Target: Phloem protein 2-A1, from asterids.

Target sequence: MEQVGGNGYKNPHWNVDSSSLNIPNQYHIPAKAFNIVWGNDDRYWQWIKIKEEESRKIKFEEAAVLLQVNYLAVTGELDLRRYTAGTTYELYYVVKFRADAFGWHSAPVRSRVKVNGAEAVWKNLNLESYRVKPDMWHEVPGGEFTVSSNKGGRLEFGMYEIETTWWKGSMVLAGVQIKPKA

Starting binder sequence: MSEAQLFELLVEYAEAGYEENVDKVKDMTDEQLRKKANEFVDNARKFLPQVDDDFAKRLRKAALKKARQVKKDN

Here is the predicted structure of the unmutated complex.
């Protein structure tokens, strides 16, 4: 869905108002629920429907195709009231690399997880190790969080490469899978 | 994301990058640290409309402070 400003101007960024988010499946957060820098500009990102057979396996219906960018910023939020207090969860980015994927070798991609009121946790993502296995869906670990209160709160998560100016692309992002840690 | 949350995220990202590259950062001159912080802020300003003149000035100062701290601690 394209986002349009009040006077018909097309905002090049894909922005979601988190107060109006209604995600029916709390364990599979689709990429359309994220804020994506340049995500509403089809030179850089495009939305696709995932083939039904794949969709049933990974449990995502649509994906954001990163055609090319030189500033990667994807941010999402979770409402911790939807998760069990005392439980630790793992967050996975569900991605696929096309055979023509480029720019990921040595790219300093980092994930962030920040529970409201706590210090953010950053993790280096080695996306090249997944890129070398193209045309299959990967679950890329993006961090952990523990729900410490049943009163709610907010978790911010994201994936970033905002340090370099080199171009990277042909990554398909379905969303984030949330799993309780065994 | 609020302006304050965005500022925090950008400073955190810069610090993480300095820490990952400590082998280079520890040998940088103060001029080189300033240049690296300026490049980071210039990129953020190019792509993020919330980064106005005042935000950029504050971000440069904070990023440089983090770079100096990482150098000093190593």
């Amino acid at each position: 869905m394209e986002q349009v400003g009040g006077n018909g101007y097309k905002n090049p960024h894909w922005n979601v108002d988190s107060s109006s988010l209604n995600i029916p499946n709390q364990y599979h957060i689709p990429a359309k629920a994220f804020n994506i820098v340049w995500g509403n500009d089809d030179r850089y990102w495009q939305w696709i429907k995932i083939k039904e057979e794949e969709s049933r396996k990974i449990k995502f219906e649509e994906a954001a195709v990163l055609l090319q960018v030189n500033y990667l910023a994807v941010t999402g939020e979770l409402d911790l009231r939807r998760y069990t207090a005392g439980t630790t969860y793992e967050l996975y980015y569900v991605v696929k690399f096309r055979a023509d994927a480029f720019g990921w070798h040595s790219a300093p991609v980092r994930s962030r997880v920040k529970v409201n009121g706590a210090e953010a946790v950053w993790k280096n993502l080695n996306l090249e190790s997944y890129r070398v296995k193209p045309d299959m869906w990967h679950e890329v670990p993006g961090g952990e969080f523990t729900v410490s209160s049943n009163k709610g709160g907010r978790l911010e998560f994201g994936m970033y490469e905002i340090e370099t100016t080199w171009w990277k692309g042909s990554m398909v992002l379905a969303g984030v899978q949330i799993k309780p840690k065994a | 994301m609020s302006e304050a949350q965005l500022f925090e995220l950008l400073v955190e990202y810069a610090e993480a990058g300095y820490e990952e590259n400590v082998d280079k950062v520890k040998d940088m001159t103060d001029e080189q640290l300033r240049k690296k912080a300026n490049e980071f802020v210039d990129n953020a300003r190019k792509f993020l409309p919330q980064v106005d003149d005042d935000f950029a000035k504050r971000l440069r100062k904070a990023a440089l402070k983090k770079a100096r701290q990482v150098k000093k601690d190593n």

Every structure here, and every gain, loss or tie in binding, was computed rather than measured.

## Variant 1: E20S

E20S was predicted to make the binder hold the target about as well as before. The binder's Glu20 had formed a salt bridge with target Arg110 and a hydrogen bond to target Asn124. Serine kept only the hydrogen bond, suggesting that this charge pair added little. The starting design remained the parent sequence.

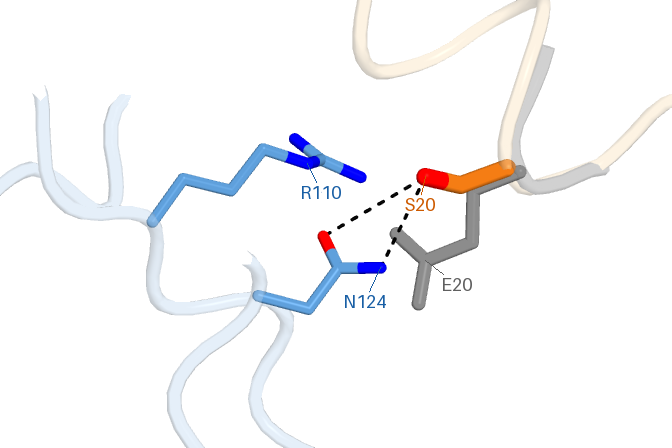
E20S beside target Arg110 and Asn124, with the old side chain in gray, the new one in orange and target residues in blue. The close-ups each come from a single predicted structure, whose polar contacts are dashed; the text follows the consensus of the predictions, so the two can differ.

## Variant 2: Y13L and G17S

With Y13L and G17S, predicted binding went down. On the binder's first helix, Tyr13 had hydrogen-bonded to target Arg110 and the backbone of Pro108 and Ile162. Leucine still lay against target Arg110, Trp122 and Ile162, but lost those bonds and the packing against Tyr160 and Glu163. Binder Ser17 added a hydrogen bond to target Glu163, apparently too little compensation. Neither mutation was kept.

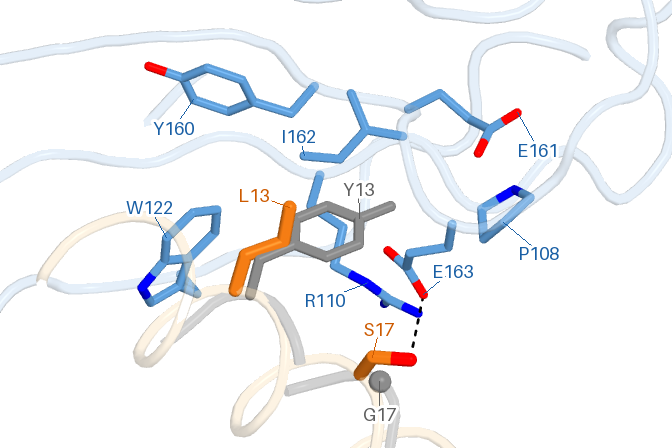
Y13L and G17S among target residues including Arg110, Trp122, Tyr160, Ile162 and Glu163.

## Variant 3: E8D and L48K

Against the parent sequence, the variant with E8D and L48K lost on predicted affinity and was dropped. The shorter Asp8 gave up the binder's salt bridge to target Lys114, and binder Gln5 lost its hydrogen bond to target Glu156. In a binder loop, Lys48 still rested on target Tyr71 but brought a charge to a hydrophobic contact. Either mutation could have been responsible.

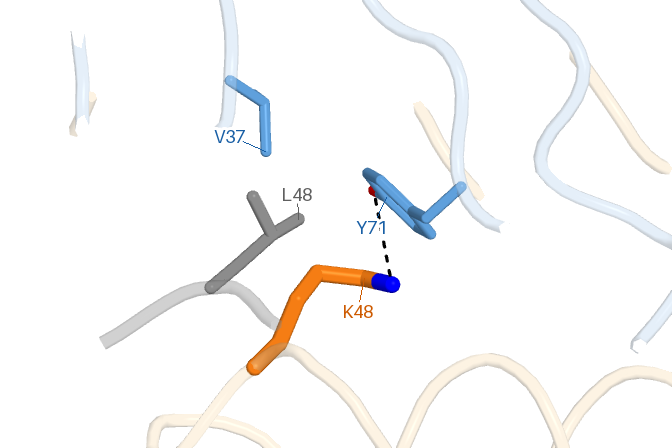
L48K beside target Val37 and Tyr71.

## Variant 4: A16F

According to the model, A16F likely enhanced binding by a large margin. Ala16, on the binder's first helix, had only grazed target Arg110, whereas phenylalanine spread across target Arg110, Trp122, Lys123 and Asn124. The ring probably covered surface that a methyl group could not reach, outweighing the loss of the polar links from binder Tyr13 and Glu20 to target Arg110. This variant became the parent sequence.

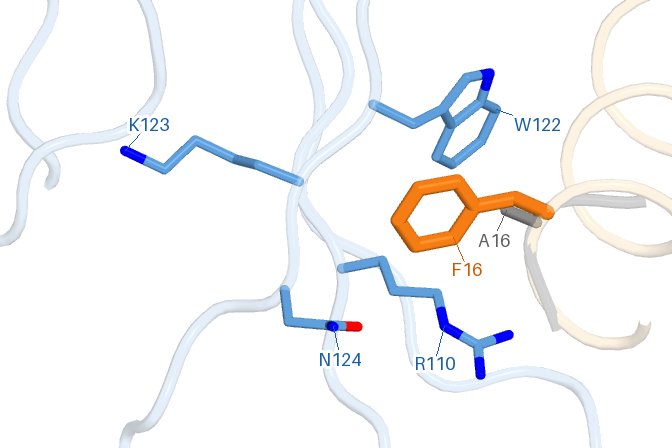
A16F with target Arg110, Trp122, Lys123 and Asn124.

## Variant 5: Q5Y and E12L

With Q5Y and E12L, modelled engagement of the target waned sharply, and both were discarded. Binder Gln5 had hydrogen-bonded to target Glu156, while binder Glu12 had paired with target Arg112 and hydrogen-bonded to Trp122. A leucine side chain can make neither of Glu12's bonds, which is a plausible cause. However, the variant could not be placed reliably on the target, so its contacts were unknown.

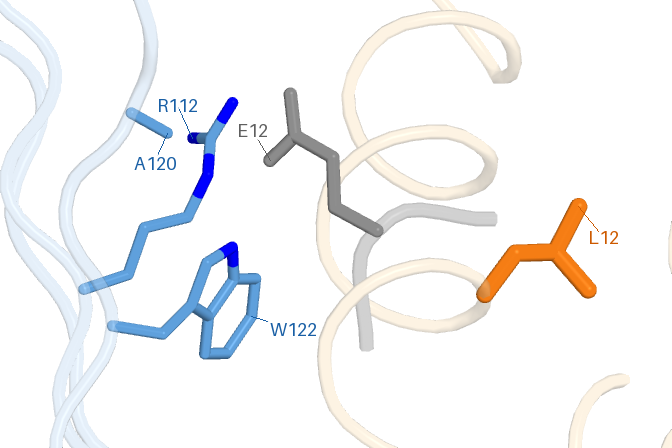
E12L laid onto the earlier design's pose, near target Arg112, Ala120 and Trp122.

## Variant 6: F47L

F47L made the binder's predicted grip far worse and was not kept. Phe47, on the second helix, had leaned on target Trp38 and Tyr71. Leucine left Trp38 and met target Asn70, Tyr71 and Thr165. Far from the mutation, binder Gln5, Glu8 and Tyr13 each lost a polar contact, suggesting that the link to target Trp38 had helped to orient the whole binder.

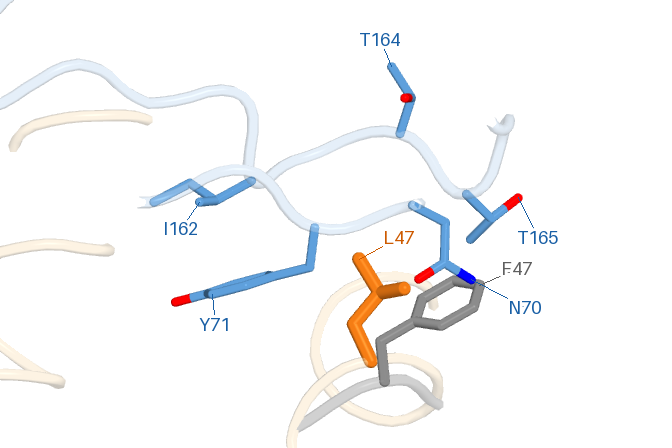
F47L with the old binder laid onto the new pose, near target Asn70, Tyr71 and Thr165.

## Variant 7: E12K

With E12K, computed binding fell steeply, and the mutation was rejected. It put a positive charge where the binder's first helix had offered a negative partner to target Arg112 and a hydrogen bond to target Trp122. Repulsion from this basic patch is a reasonable inference, although no trustworthy bound structure emerged to show it.

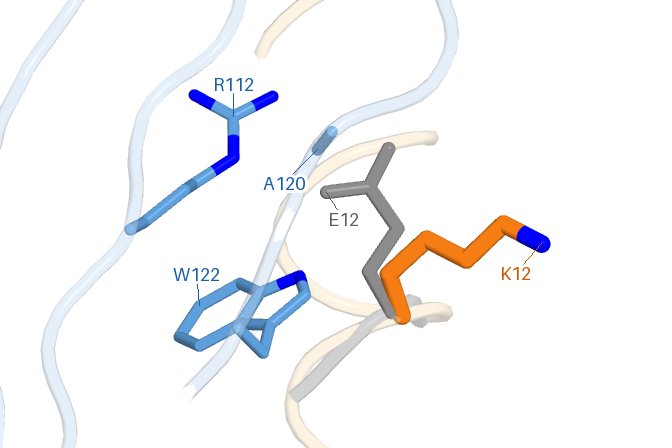
E12K laid onto the earlier design's pose, beside target Arg112, Ala120 and Trp122.

## Variant 8: L9Y and L48K

The variant with L9Y and L48K lost heavily to the parent sequence on predicted affinity. Binder Leu9 had nestled among target Arg112, Trp122 and Tyr160, and binder Leu48 against target Tyr71. Tyrosine may have been too bulky for the first site, or lysine too polar for the second. The binding mode was too uncertain to tell, and neither mutation was retained.

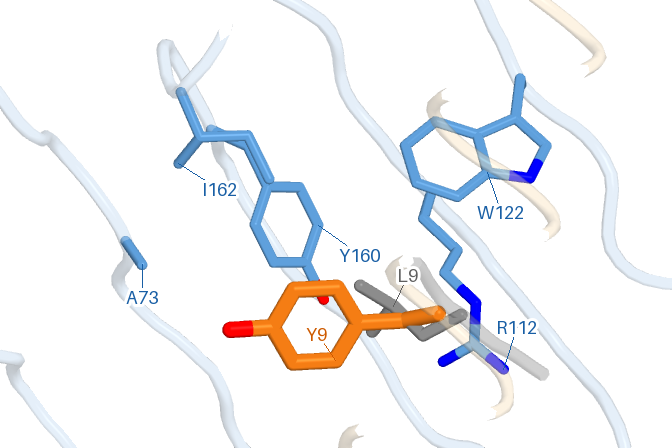
L9Y among target Ala73, Arg112, Trp122, Tyr160 and Ile162.

## Variant 9: G17N and E20D

The model indicated that G17N and E20D together likely enhanced binding. Binder Gly17 had scarcely reached the target, whereas Asn17 hydrogen-bonded to target Arg110 and lay against Glu163. A helical turn away, binder Asp20 kept the bond to target Asn124 and restored a salt bridge to Arg110. The gain may have come from this polar network around the arginine, and both mutations joined A16F in the parent sequence.

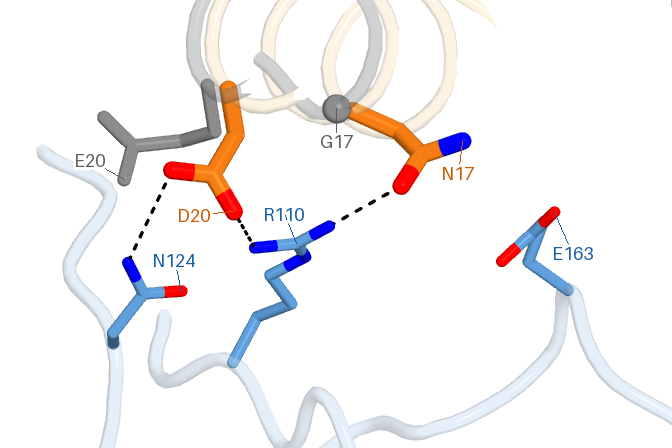
G17N and E20D with target Arg110, Asn124 and Glu163.

## Variant 10: Y13F and F40W

With Y13F and F40W, predicted engagement weakened. Lacking the hydroxyl, binder Phe13 lost the hydrogen bonds to the backbone of target Ile162 and Glu163, as well as contact with Tyr160. On the second helix, binder Trp40 traded packing against target Ile162 for a bond to its backbone, and binder Asn43 came off target Tyr71. The cost could not be divided between the mutations, and both were dropped.

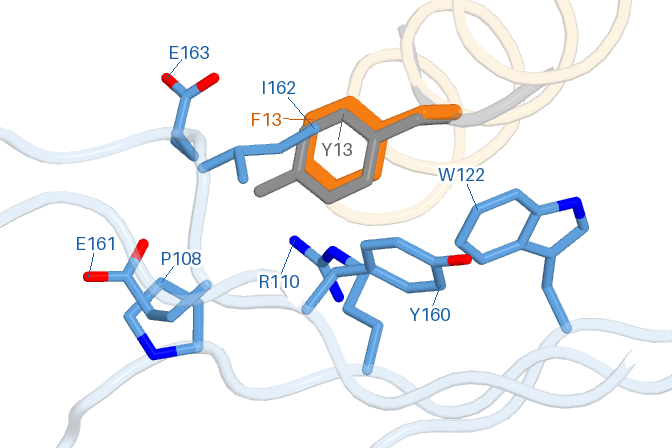
Y13F among target residues including Arg110, Trp122, Tyr160, Ile162 and Glu163.

## Variant 11: F47N

F47N was predicted to make the design bind better. Binder Asn47 stayed against target Tyr71 and replaced the packing against target Trp38 with a hydrogen bond. Binder Asn43 also gained a bond to the backbone of target Ile162, and binder Leu48 reached target Val37. Phenylalanine and asparagine both engaged Trp38 while leucine did not, so that contact may have mattered more than hydrophobicity. F47N entered the parent sequence.

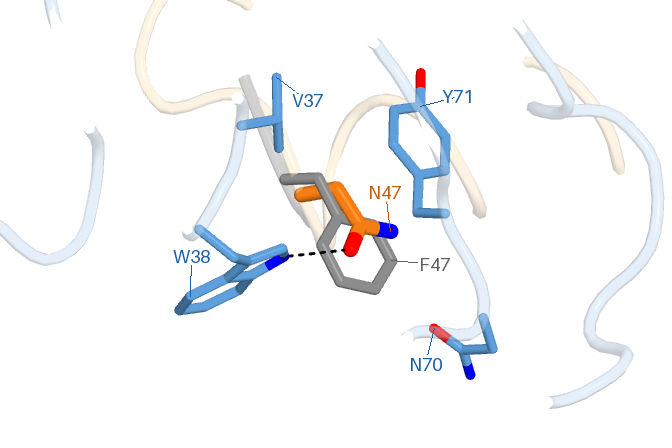
F47N with target Val37, Trp38, Asn70 and Tyr71.

## Variant 12: Y13W

With Y13W, computed binding stayed about level. Tryptophan covered the same target residues as tyrosine, added Glu161 and hydrogen-bonded to Glu163, but gave up the bonds to the target backbone. Broader packing perhaps balanced that loss. The parent sequence kept Tyr13.

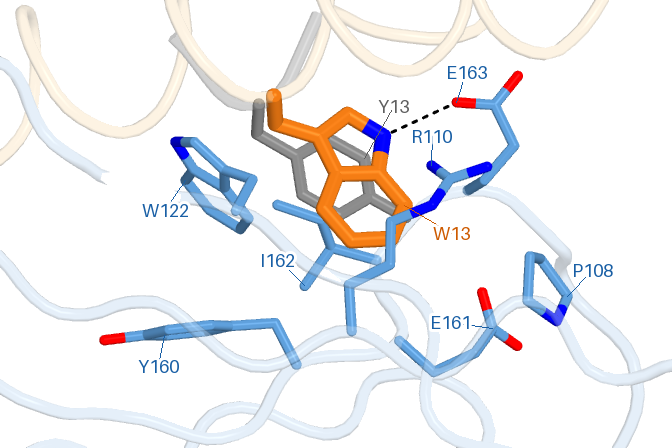
Y13W among target residues including Arg110, Trp122, Tyr160, Glu161 and Glu163.

## Variant 13: E8S

The E8S variant roughly tied the parent sequence on predicted affinity and was not adopted. Binder Glu8 had lain against target Lys114 in a salt bridge, whereas serine made no lasting contact. The bridge appeared dispensable, as often happens when water competes for both charges.

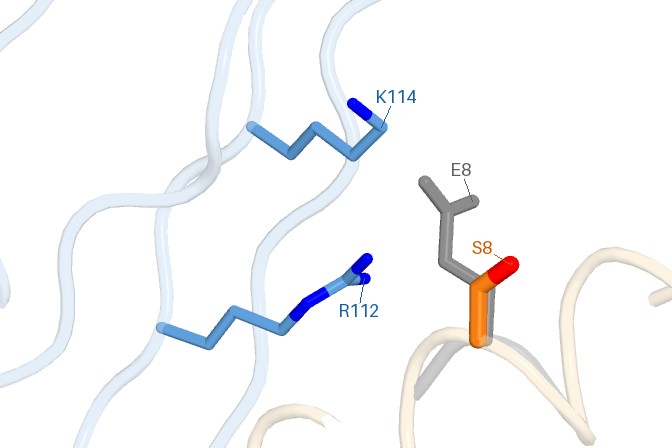
E8S beside target Arg112 and Lys114.

## Variant 14: E12S

By the model's account, E12S likely had little effect on binding. Binder Ser12 kept the hydrogen bond to target Trp122 but lost the salt bridge to target Arg112, which binder Glu8 took over by leaving target Lys114. The retained bond and the substitute charge may explain why serine was tolerated where lysine was not. Glu12 stayed in the parent sequence.

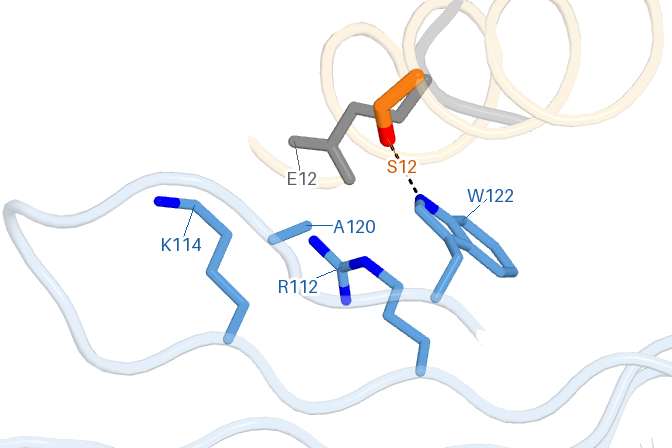
E12S with target Arg112, Lys114, Ala120 and Trp122.

## Variant 15: Y13L and N17S

With Y13L and N17S, modelled engagement persisted almost unchanged, and neither was carried forward. Binder Leu13 again lost target Tyr160 and the backbone bonds, while binder Ser17 bonded to target Glu163 instead of Arg110. The same residues had lowered predicted binding in variant 2. The local contacts did not explain the difference, though the mutations acquired since may have cushioned the loss.

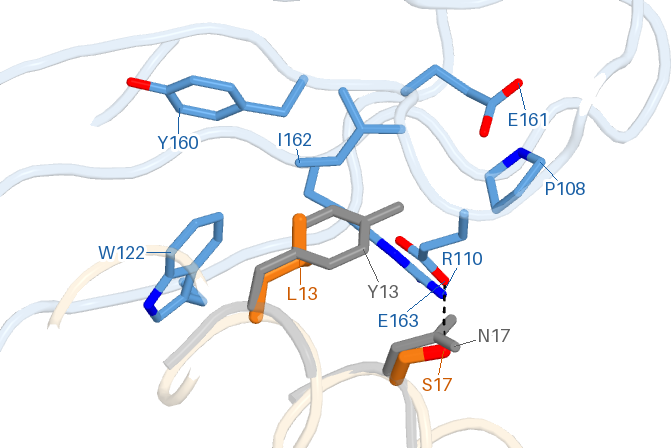
Y13L and N17S among target residues including Arg110, Trp122, Tyr160, Ile162 and Glu163.

## Variant 16: Q5I and K36M

Q5I and K36M made no appreciable difference to predicted binding and were left out. Binder Ile5 could not keep glutamine's hydrogen bond to target Glu156. On the second helix, binder Lys36 had only brushed target Glu163, and methionine found no stable partner. Both positions seemed peripheral.

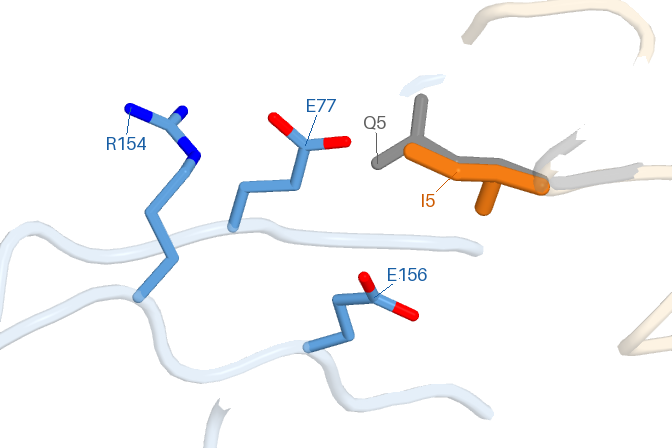
Q5I near target Glu77, Arg154 and Glu156.

## Variant 17: E8K

With E8K, expected binding held about steady, and the parent sequence was unchanged. Binder Lys8 lost the salt bridge and made only glancing contact with target Lys114. Charge reversal was tolerated far better here than at binder position 12, perhaps because this side chain could turn toward solvent.

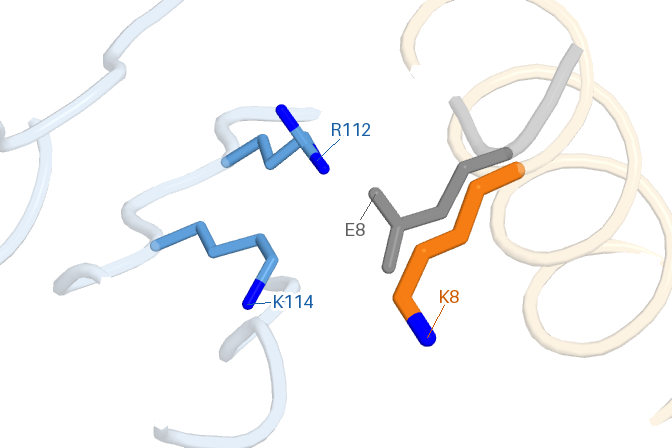
E8K beside target Arg112 and Lys114.

## Variant 18: P49L

Against the parent sequence, the P49L variant came out about even on computed affinity. Pro49, in a binder loop, had rested on target His13. Leucine kept that contact and reached target Gln3, while the backbone of binder Asn47 bonded to His13. These additions apparently offered little, and proline was retained.

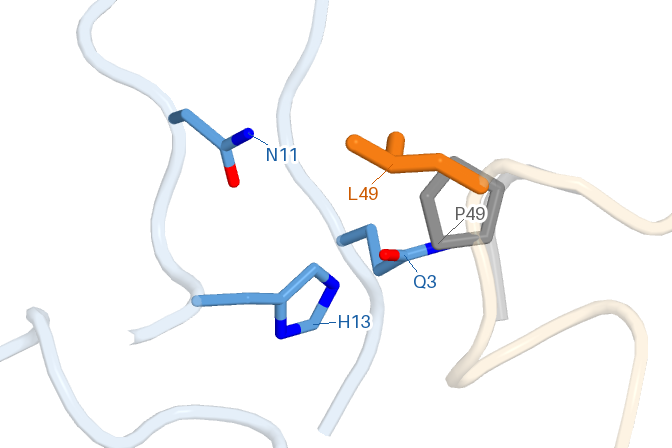
P49L near target Gln3, Asn11 and His13.

## The final design and what the target wants

The best design was variant 11, which carried A16F, G17N, E20D and F47N and was predicted to bind far better than the start, with a confidently modelled interface.

Final binder sequence: MSEAQLFELLVEYAEFNYEDNVDKVKDMTDEQLRKKANEFVDNARKNLPQVDDDFAKRLRKAALKKARQVKKDN

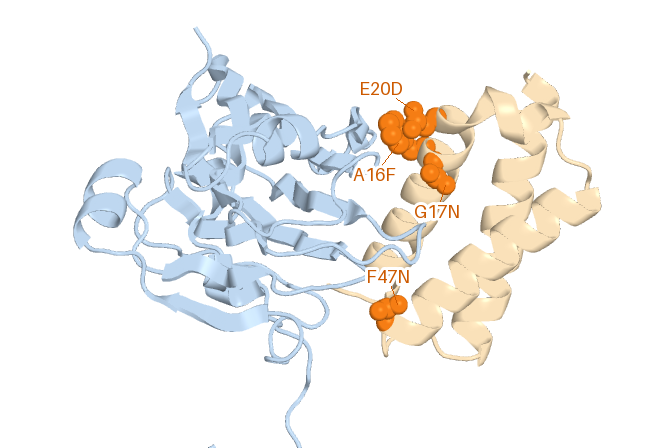
The final complex, with the target in pale blue, the binder in pale orange and side chains that differ from the start as orange spheres.

The predictions favored a first helix that covered the target's strands around Arg110, Arg112, Trp122 and Tyr160. On the binder, this meant leucine at position 9, a large aromatic at 13 and, most clearly, phenylalanine at 16. Tyrosine and tryptophan served about equally at 13, while leucine with Ser17 was tolerated only in the improved background. Binder Asn17 and Asp20 were favored as a pair of short polar partners for target Arg110. Binder position 12 accepted glutamate or serine, both of which hydrogen-bonded to target Trp122.

At the second patch, the predictions favored a side chain at binder position 47 that engaged both target Trp38 and Tyr71, with asparagine the best tried. Binder Phe40, Asn43 and Leu48 completed that surface, while positions 5, 8, 36 and 49 each tolerated some change.

The clearest things to avoid were lysine at binder position 12 and leucine at 47. The pairs Q5Y with E12L, Y13F with F40W, and L48K with either E8D or L9Y also lowered predicted binding, although none of those mutations was tested alone.